Q: The target is a DUF559 domain-containing protein from Caulobacteraceae, possibly one domain of it, and the binder is a nanobody, numbered sequentially.

Target: MENTSDTVRNRAKRLRRTMGLSERRLWRLLRANQLDGLHFRRQHPLGPFFLDFYCHAARLVVEVDGGAHSIPGRSEQDRKRDQWLDERGVSTLRLPDHLVENDINGALFEIRRAITTRLGTTEQP

Starting binder: QVQLVESGGGLVQAGGSLRLACIASGRTQYIWYMAWFRQAPGKEREFVAAIGMLLGRTYYGESVKGRFTISRDNAKNTVYLQMNRLKPEDTAVYFCAARLSVGPILSRPEDYDFWGQGTQVTVSS

Predicted structure:
């Protein structure tokens, strides 16, 4: 039990050290329940994955995606990961890096829309 | 672009009640918080109350806590301020404000992006 948790925590530490500016800027807005009281966790472990920003109340993962992945097969890995999460009731919202950098209000709008969908009411436009 | 129009102001005797309304139009789906501020002659704008537009959490200034209630009707894009047990010191122009950003402090006027023209509330002794 503790060995698996330690391995996951060690990977989270490495990821945090390489975290880009966009991820840091987004976290500054998500932390401390600033989105109308919703709680987000950073680098949340779930199964074999780390979830960038996870809101348990909405079963929603928010990921910042640079778009230009240098790692071959990354899109396919993302699809498999998203499907694995979907099967467990967790939805993924990917935000382009440039959206977070250049239009943070647009990024917040997308997050709000995803949360609204997950919380079950469709009364909002 | 968001437009805010206040209504419901007027003259009321001390101990009385009044209900203000603020109707929002335009790109209202981007609003995270709506708030009421007030300004008496010669004084700075004072935070009265705020409400989160996603979950409806409410926030109050100390001078009005327990007497005023902020609420919303998302179907009508309207926020209300129910003011009970009014006192002469509640006399002010009341402004509706909207913000597209999130943050831990909701009481600072400079964090609000759009403002109404204000509605006068006068409480006579």
């Amino acid at each position: 039990m503790e060995n698996t948790s330690d391995t996951v925590r060690n990977r989270a530490k490495r990821l945090r050290r390489t975290m880009g500016l966009s991820e840091r800027r987004l976290w500054r807005l998500l932390r401390a329940n600033q989105l109308d009281g919703l709680h987000f966790r950073r680098q949340h472990p779930l199964g074999p994955f780390f979830l960038d920003f996870y809101c348990h109340a909405a079963r929603l993962v928010v990921e910042v995606d640079g778009g230009a992945h240098s790692i071959p097969g990354r899109s396919e890995q993302d699809r498999k990961r998203d499907q694995w999460l979907d099967e467990r009731g967790v939805s993924t919202l990917r935000l382009p890096d440039h959206l977070v950098e250049n239009d943070i209000n647009g990024a917040l709008f997308e997050i709000r829309r995803a949360i609204t969908t997950r919380l079950g009411t469709t009364e909002q436009p | 672009q968001v437009q805010l129009v206040e209504s419901g102001g007027g003259l009321v005797q001390a101990g009385g009640s009044l209900r203000l309304a603020c109707i929002a139009s335009g790109r209202t789906q981007y609003i995270w918080y709506m708030a009421w501020f007030r300004q008496a002659p010669g004084k700075e704008r004072e935070f009265v109350a705020a409400i989160g537009m996603l979950l409806g959490r409410t926030y109050y200034g100390e001078s009005v806590k327990g007497r005023f209630t902020i609420s919303r009707d998302n179907a009508k894009n309207t926020v209300y301020l129910q003011m009970n047990r009014l006192k002469p010191e509640d006399t002010a122009v009341y402004f509706c404000a909207a913000r597209l950003s999130v943050g831990p402090i909701l009481s600072r006027p400079e964090d609000y992006d759009f403002w109404g023209q204000g509605t006068q509330v006068t409480v006579s002794s």

Where is the site?

A: It spans the target's Gln34 to Leu38 loop and helical residues including Leu29, Asn105, Leu108, Phe109, Arg112 and Ile115. Structures and outcomes here all come from computational prediction, not from an assay.

Q: Are the binder replacements Gly52Leu and Gly103Asp likely to reinforce the interaction?

A: No, it is likely to be severely undermined. These glycines, in CDR2 and CDR3, only graze the target's Asp36 and Gln34 respectively, and the variant has no reliable pose. Added side chains may crowd the loops, but either replacement could be responsible.

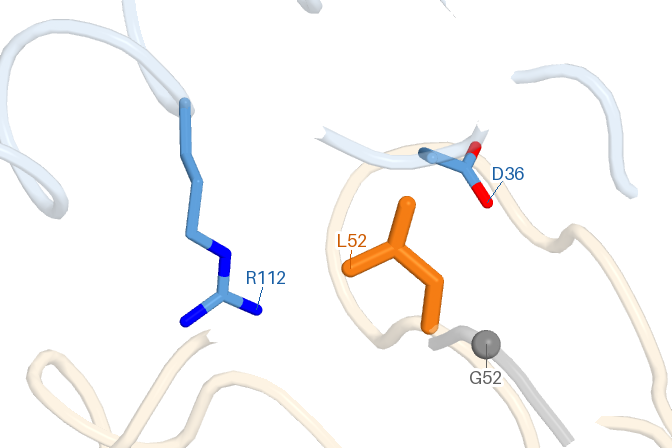
Gly52Leu near the target's Asp36 and Arg112, with the old side chain gray, the new one orange and target residues blue. Only one of the repeated predictions is pictured each time, with dashes for its possible hydrogen bonds; the description keeps to bonds found in a majority of the models.

Q: Does Leu54Ile compromise recognition of the target?

A: No, predicted recognition improves, making this the running best. This CDR2 residue keeps its backbone hydrogen bond and packing with the target's Asp36, but now leans on Arg112 instead of Ile115. Branching nearer the backbone may suit the space beside the arginine.

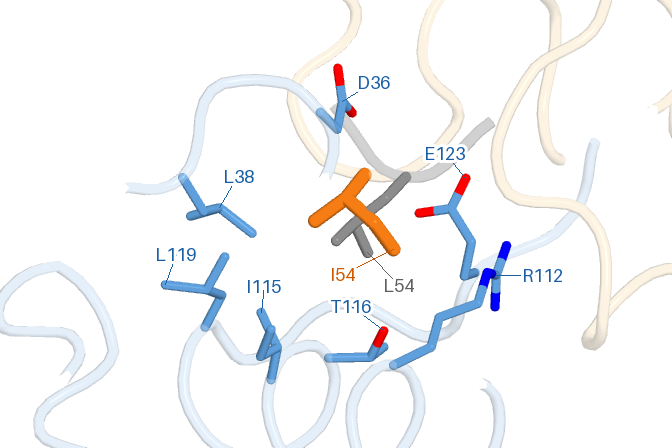
Leu54Ile among the target's Asp36, Arg112 and Ile115.

Q: What consequence does Ser101Gln have for binding?

A: Predicted binding becomes much weaker. The CDR3 serine brushes the target's Asn105 and Leu108, while glutamine makes no lasting contact. It may be too long for this spot.

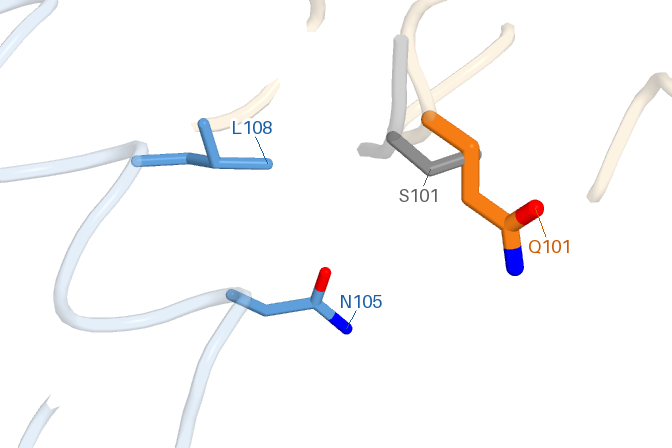
Ser101Gln with the target's Asn105 and Leu108.

Q: Are Tyr30Arg, Ile31Leu and Ser101Asn likely to strengthen the interaction?

A: Yes, likely strengthened, and all three carry forward. In CDR1, position 30 still rests against the target's Phe109, and the backbone of 31 still bonds to Arg112. Asn101, shorter than glutamine, preserves serine's light contacts. The binder's Leu100 newly packs against the target's Asn105, which may help, though no single replacement can take the credit.

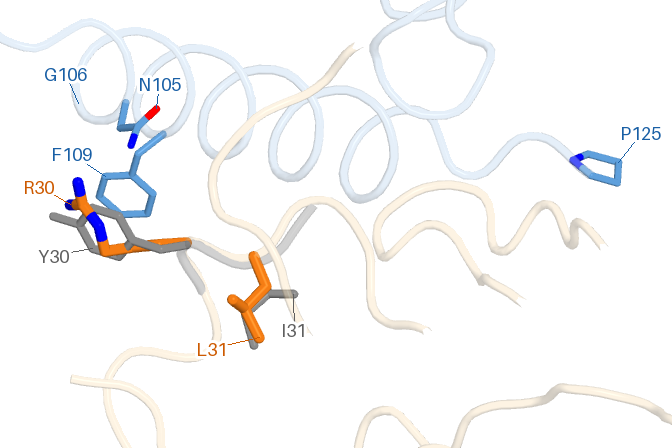
Tyr30Arg and Ile31Leu near the target's Asn105 and Phe109.

Q: Does Val102Leu impair recognition?

A: Yes, predicted recognition suffers badly, and no dependable pose emerges. The CDR3 valine nestles among the target's Leu29, Gln34, Leu35 and Leu108. Leucine is also hydrophobic, so its extra length and different shape are the probable obstacle.

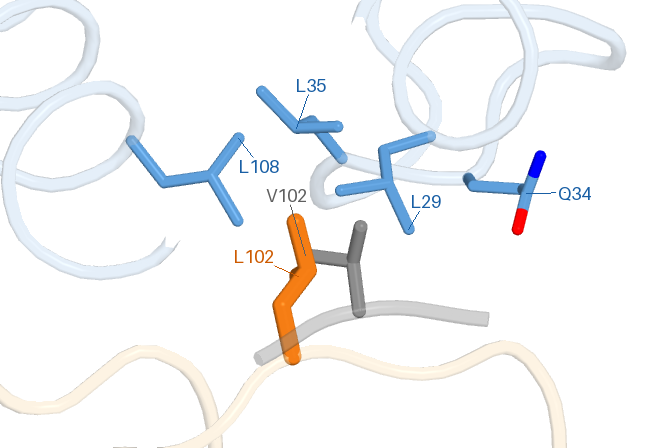
Val102Leu among the target's Leu29, Gln34, Leu35 and Leu108.

Q: What does Tyr33Phe do to binding?

A: Predicted binding becomes stronger, and the replacement is kept. Removing this CDR1 hydroxyl sacrifices hydrogen bonds to the backbone of the target's Gln34 and Asp36, while the ring stays against Asp36. Those bonds may not repay the cost of stripping water from the hydroxyl.

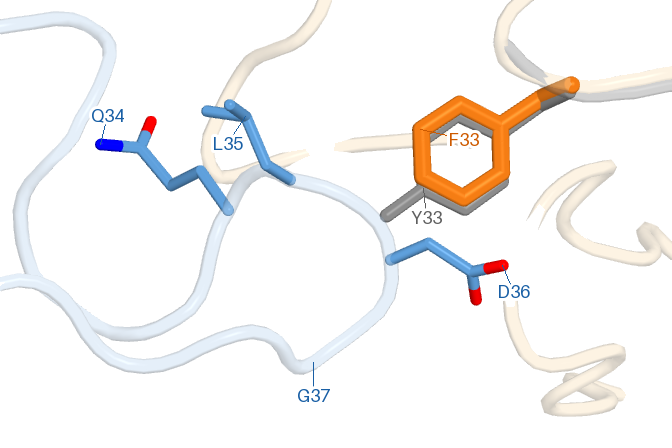
Tyr33Phe beside the target's Gln34, Leu35 and Asp36.

Q: Are Leu31Pro and Leu55Tyr likely to reinforce the interaction?

A: No, it is likely to be greatly weakened, with no trustworthy pose. Leu31's backbone bonds to the target's Arg112; in CDR2, Leu55 bonds through its backbone to Asp36 and packs against Asp36 and Leu38. Proline could distort CDR1, or tyrosine could be too bulky.

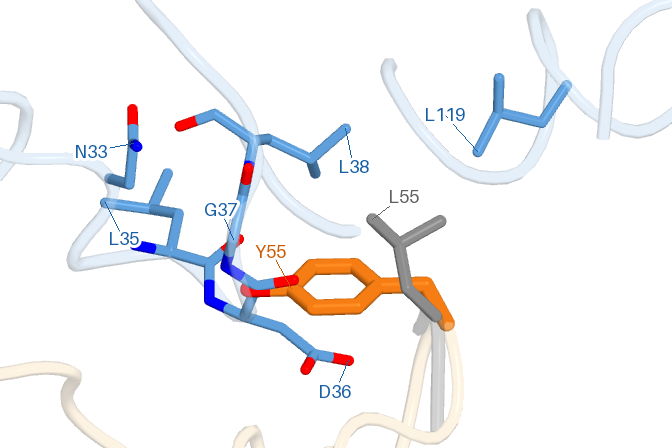
Leu55Tyr, laid onto the earlier design's pose, near the target's Asp36 and Leu38.

Q: Do Arg30Tyr and Phe33Tyr compromise recognition?

A: Yes, predicted recognition is heavily compromised. Tyr30 still meets the target's Phe109, and Tyr33 recovers its bonds to Gln34 and Asp36, while the binder's Arg57 loses a backbone bond to Asp36. This fits the earlier preference for Phe33, though position 30 may contribute.

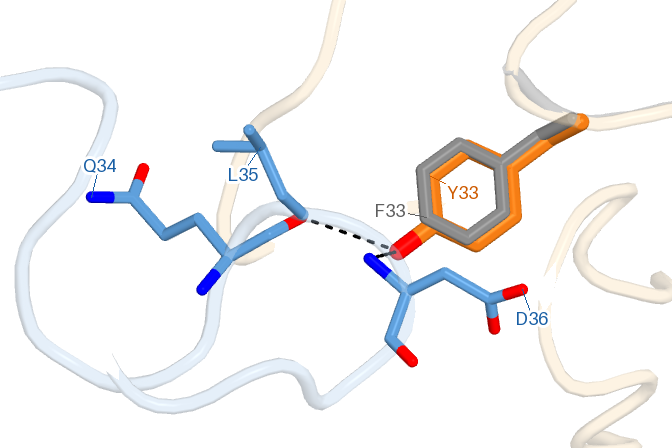
Phe33Tyr beside the target's Gln34, Leu35 and Asp36.

Q: How do Gln29Glu and Ile105Thr affect binding?

A: Predicted binding becomes stronger, and both join the running best. In CDR1, Glu29 keeps the backbone bond to the target's Arg112 and packs against Phe109, a contact Gln29 has in the starting design but not just before this change. Position 105, in CDR3, has no stable target contact either way. The binder's framework Arg72 now lies near Arg112, a potential repulsion. Which replacement helps is unresolved.

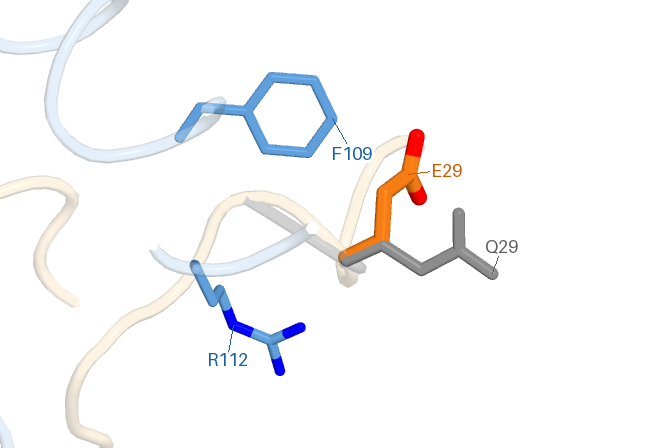
Gln29Glu with the target's Phe109 and Arg112.

Q: Is Arg27Ile likely to strengthen the interaction?

A: No, it is likely to be sharply undermined, leaving the pose uncertain. This CDR1 arginine has no persistent target contact, so the contacts do not explain the loss. It may support the loop's shape.

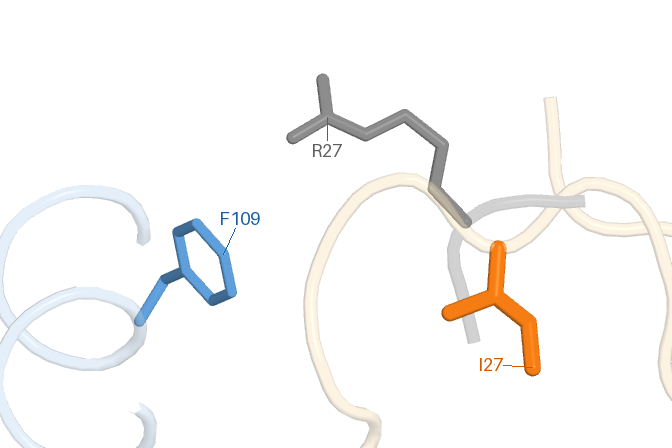
Arg27Ile, laid onto the earlier design's pose, with the target's Phe109.

Q: Do Ile54Ala and Leu100Pro impair recognition?

A: Yes, predicted recognition declines. Ala54 keeps its backbone bond but loses packing with the target's Asp36 and Arg112, and CDR3's Pro100 only skims Asn105 and Leu108. The binder's Met53 switches its backbone bond from Asp36 to Arg112, while its Arg57 and Tyr59 gain contacts with Asp36. These apparently cannot offset the lost packing.

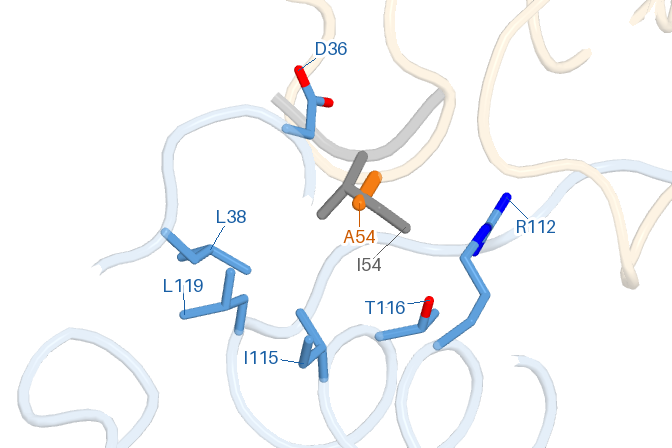
Ile54Ala among the target's Asp36, Arg112 and Ile115.

Q: What consequence do Gly56Asn and Arg57Gln have for binding?

A: Predicted binding becomes weaker. In CDR2, position 56 keeps its backbone bond to the target's Asp36, while 57 trades packing against Gly37 for packing and a backbone bond with Asp36. The binder's Arg72 also moves away from the target's Arg112. Losing a positive charge near Asp36 might matter, but neither replacement is isolated.

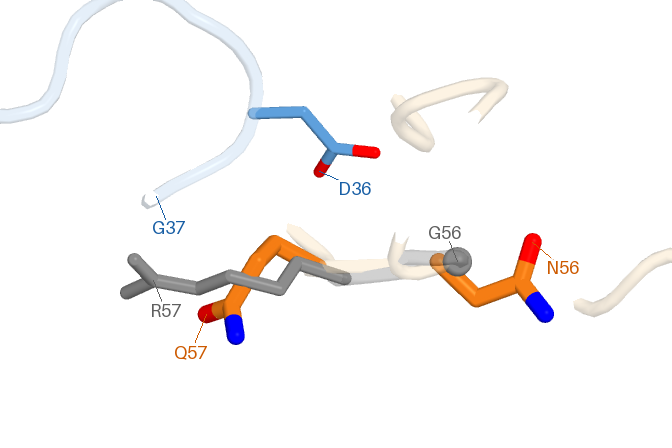
Gly56Asn and Arg57Gln beside the target's Asp36 and Gly37.

Q: Are Trp32Tyr and Met53Trp likely to reinforce the interaction?

A: No, it is likely to be severely undermined, with no convincing pose. CDR1's Trp32 lies against the target's Leu35, Leu108 and Arg112, and CDR2's Met53 bonds through its backbone to Asp36. A smaller ring at 32 may leave a gap, or a bulky one at 53 may clash.

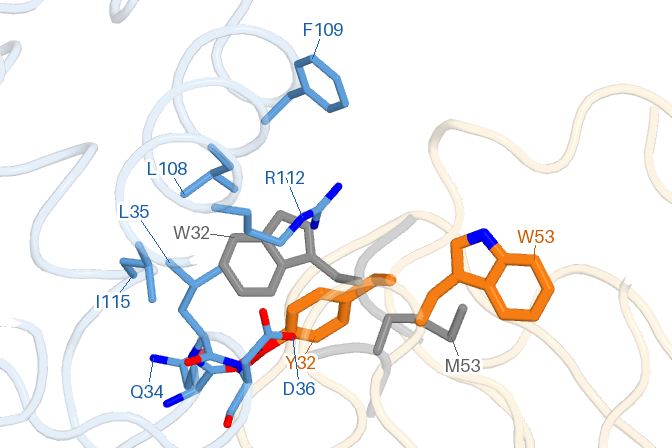
Trp32Tyr and Met53Trp near the target's Leu35, Asp36, Leu108 and Arg112.

Q: Do Met53Gln and Gly56Leu compromise recognition?

A: No, predicted recognition is essentially unaffected, and the running best stays. Both positions still bond to the target's Asp36 through their backbones, which may explain the tolerance. The binder's Arg72 leaves the vicinity of the target's Arg112 without net benefit.

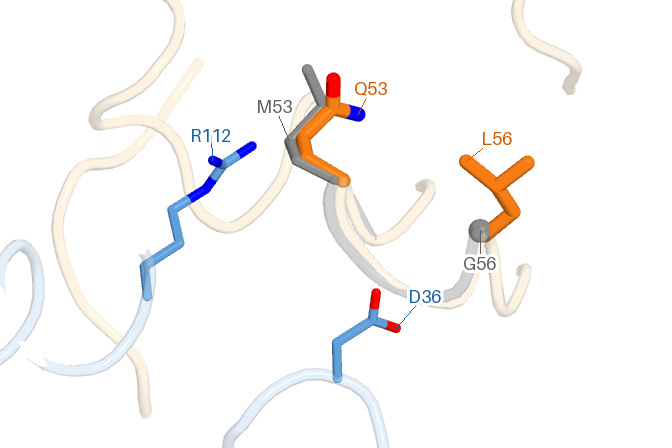
Met53Gln and Gly56Leu with the target's Asp36 and Arg112.

Q: What does Glu29Met do to binding?

A: Predicted binding is about unchanged, so Glu29 stays. Methionine keeps the backbone bond to the target's Arg112 but loses the packing against Phe109, suggesting that neither this packing nor the negative charge is essential.

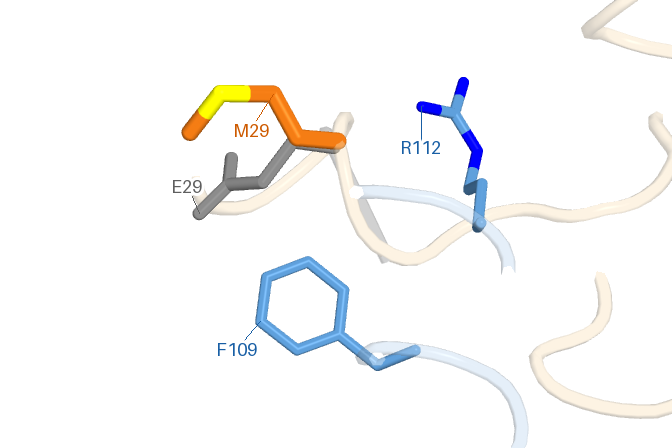
Glu29Met with the target's Phe109 and Arg112.

Q: Which design is best overall?

A: The one combining Gln29Glu, Tyr30Arg, Ile31Leu, Tyr33Phe, Leu54Ile, Ser101Asn and Ile105Thr. It is predicted to bind far better than the start, with a confidently modelled interface.

Its sequence: QVQLVESGGGLVQAGGSLRLACIASGRTERLWFMAWFRQAPGKEREFVAAIGMILGRTYYGESVKGRFTISRDNAKNTVYLQMNRLKPEDTAVYFCAARLNVGPTLSRPEDYDFWGQGTQVTVSS

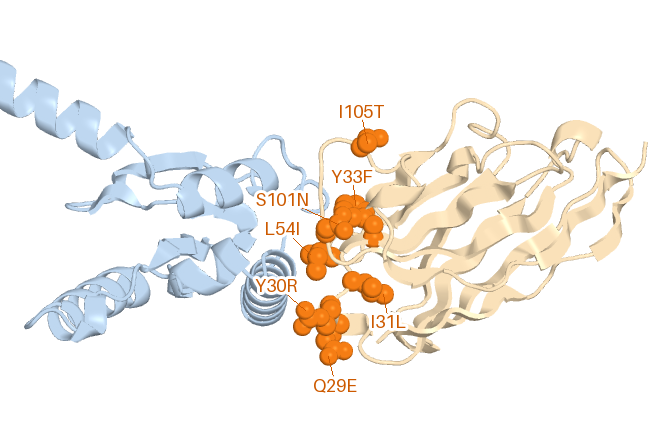
The whole final complex, with the target pale blue, the binder pale orange and side chains that differ from the start as orange spheres.

Q: What does this target want from a binder?

A: The predictions favor backbone hydrogen bonds from binder positions 53 to 56 to the target's Asp36, and from 29 and 31 to its Arg112. Around these they favor closely fitted hydrophobic side chains on the binder: valine at 102, isoleucine at 54 and phenylalanine rather than tyrosine at 33. Trp32, Leu55 and Leu100 also supply packing, and Arg30 meets the target's Phe109, though none is varied alone. A short polar residue suits binder position 101, while 29, 53 and 56 allow some variety.

The predictions disfavor lengthening Val102, placing glutamine at 101 and swapping Arg27 for isoleucine. Paired replacements also suggest, less certainly, keeping the binder's Gly52, Gly103 and Arg57, and avoiding proline at 31 or 100, alanine at 54 and large aromatics at 53 or 55.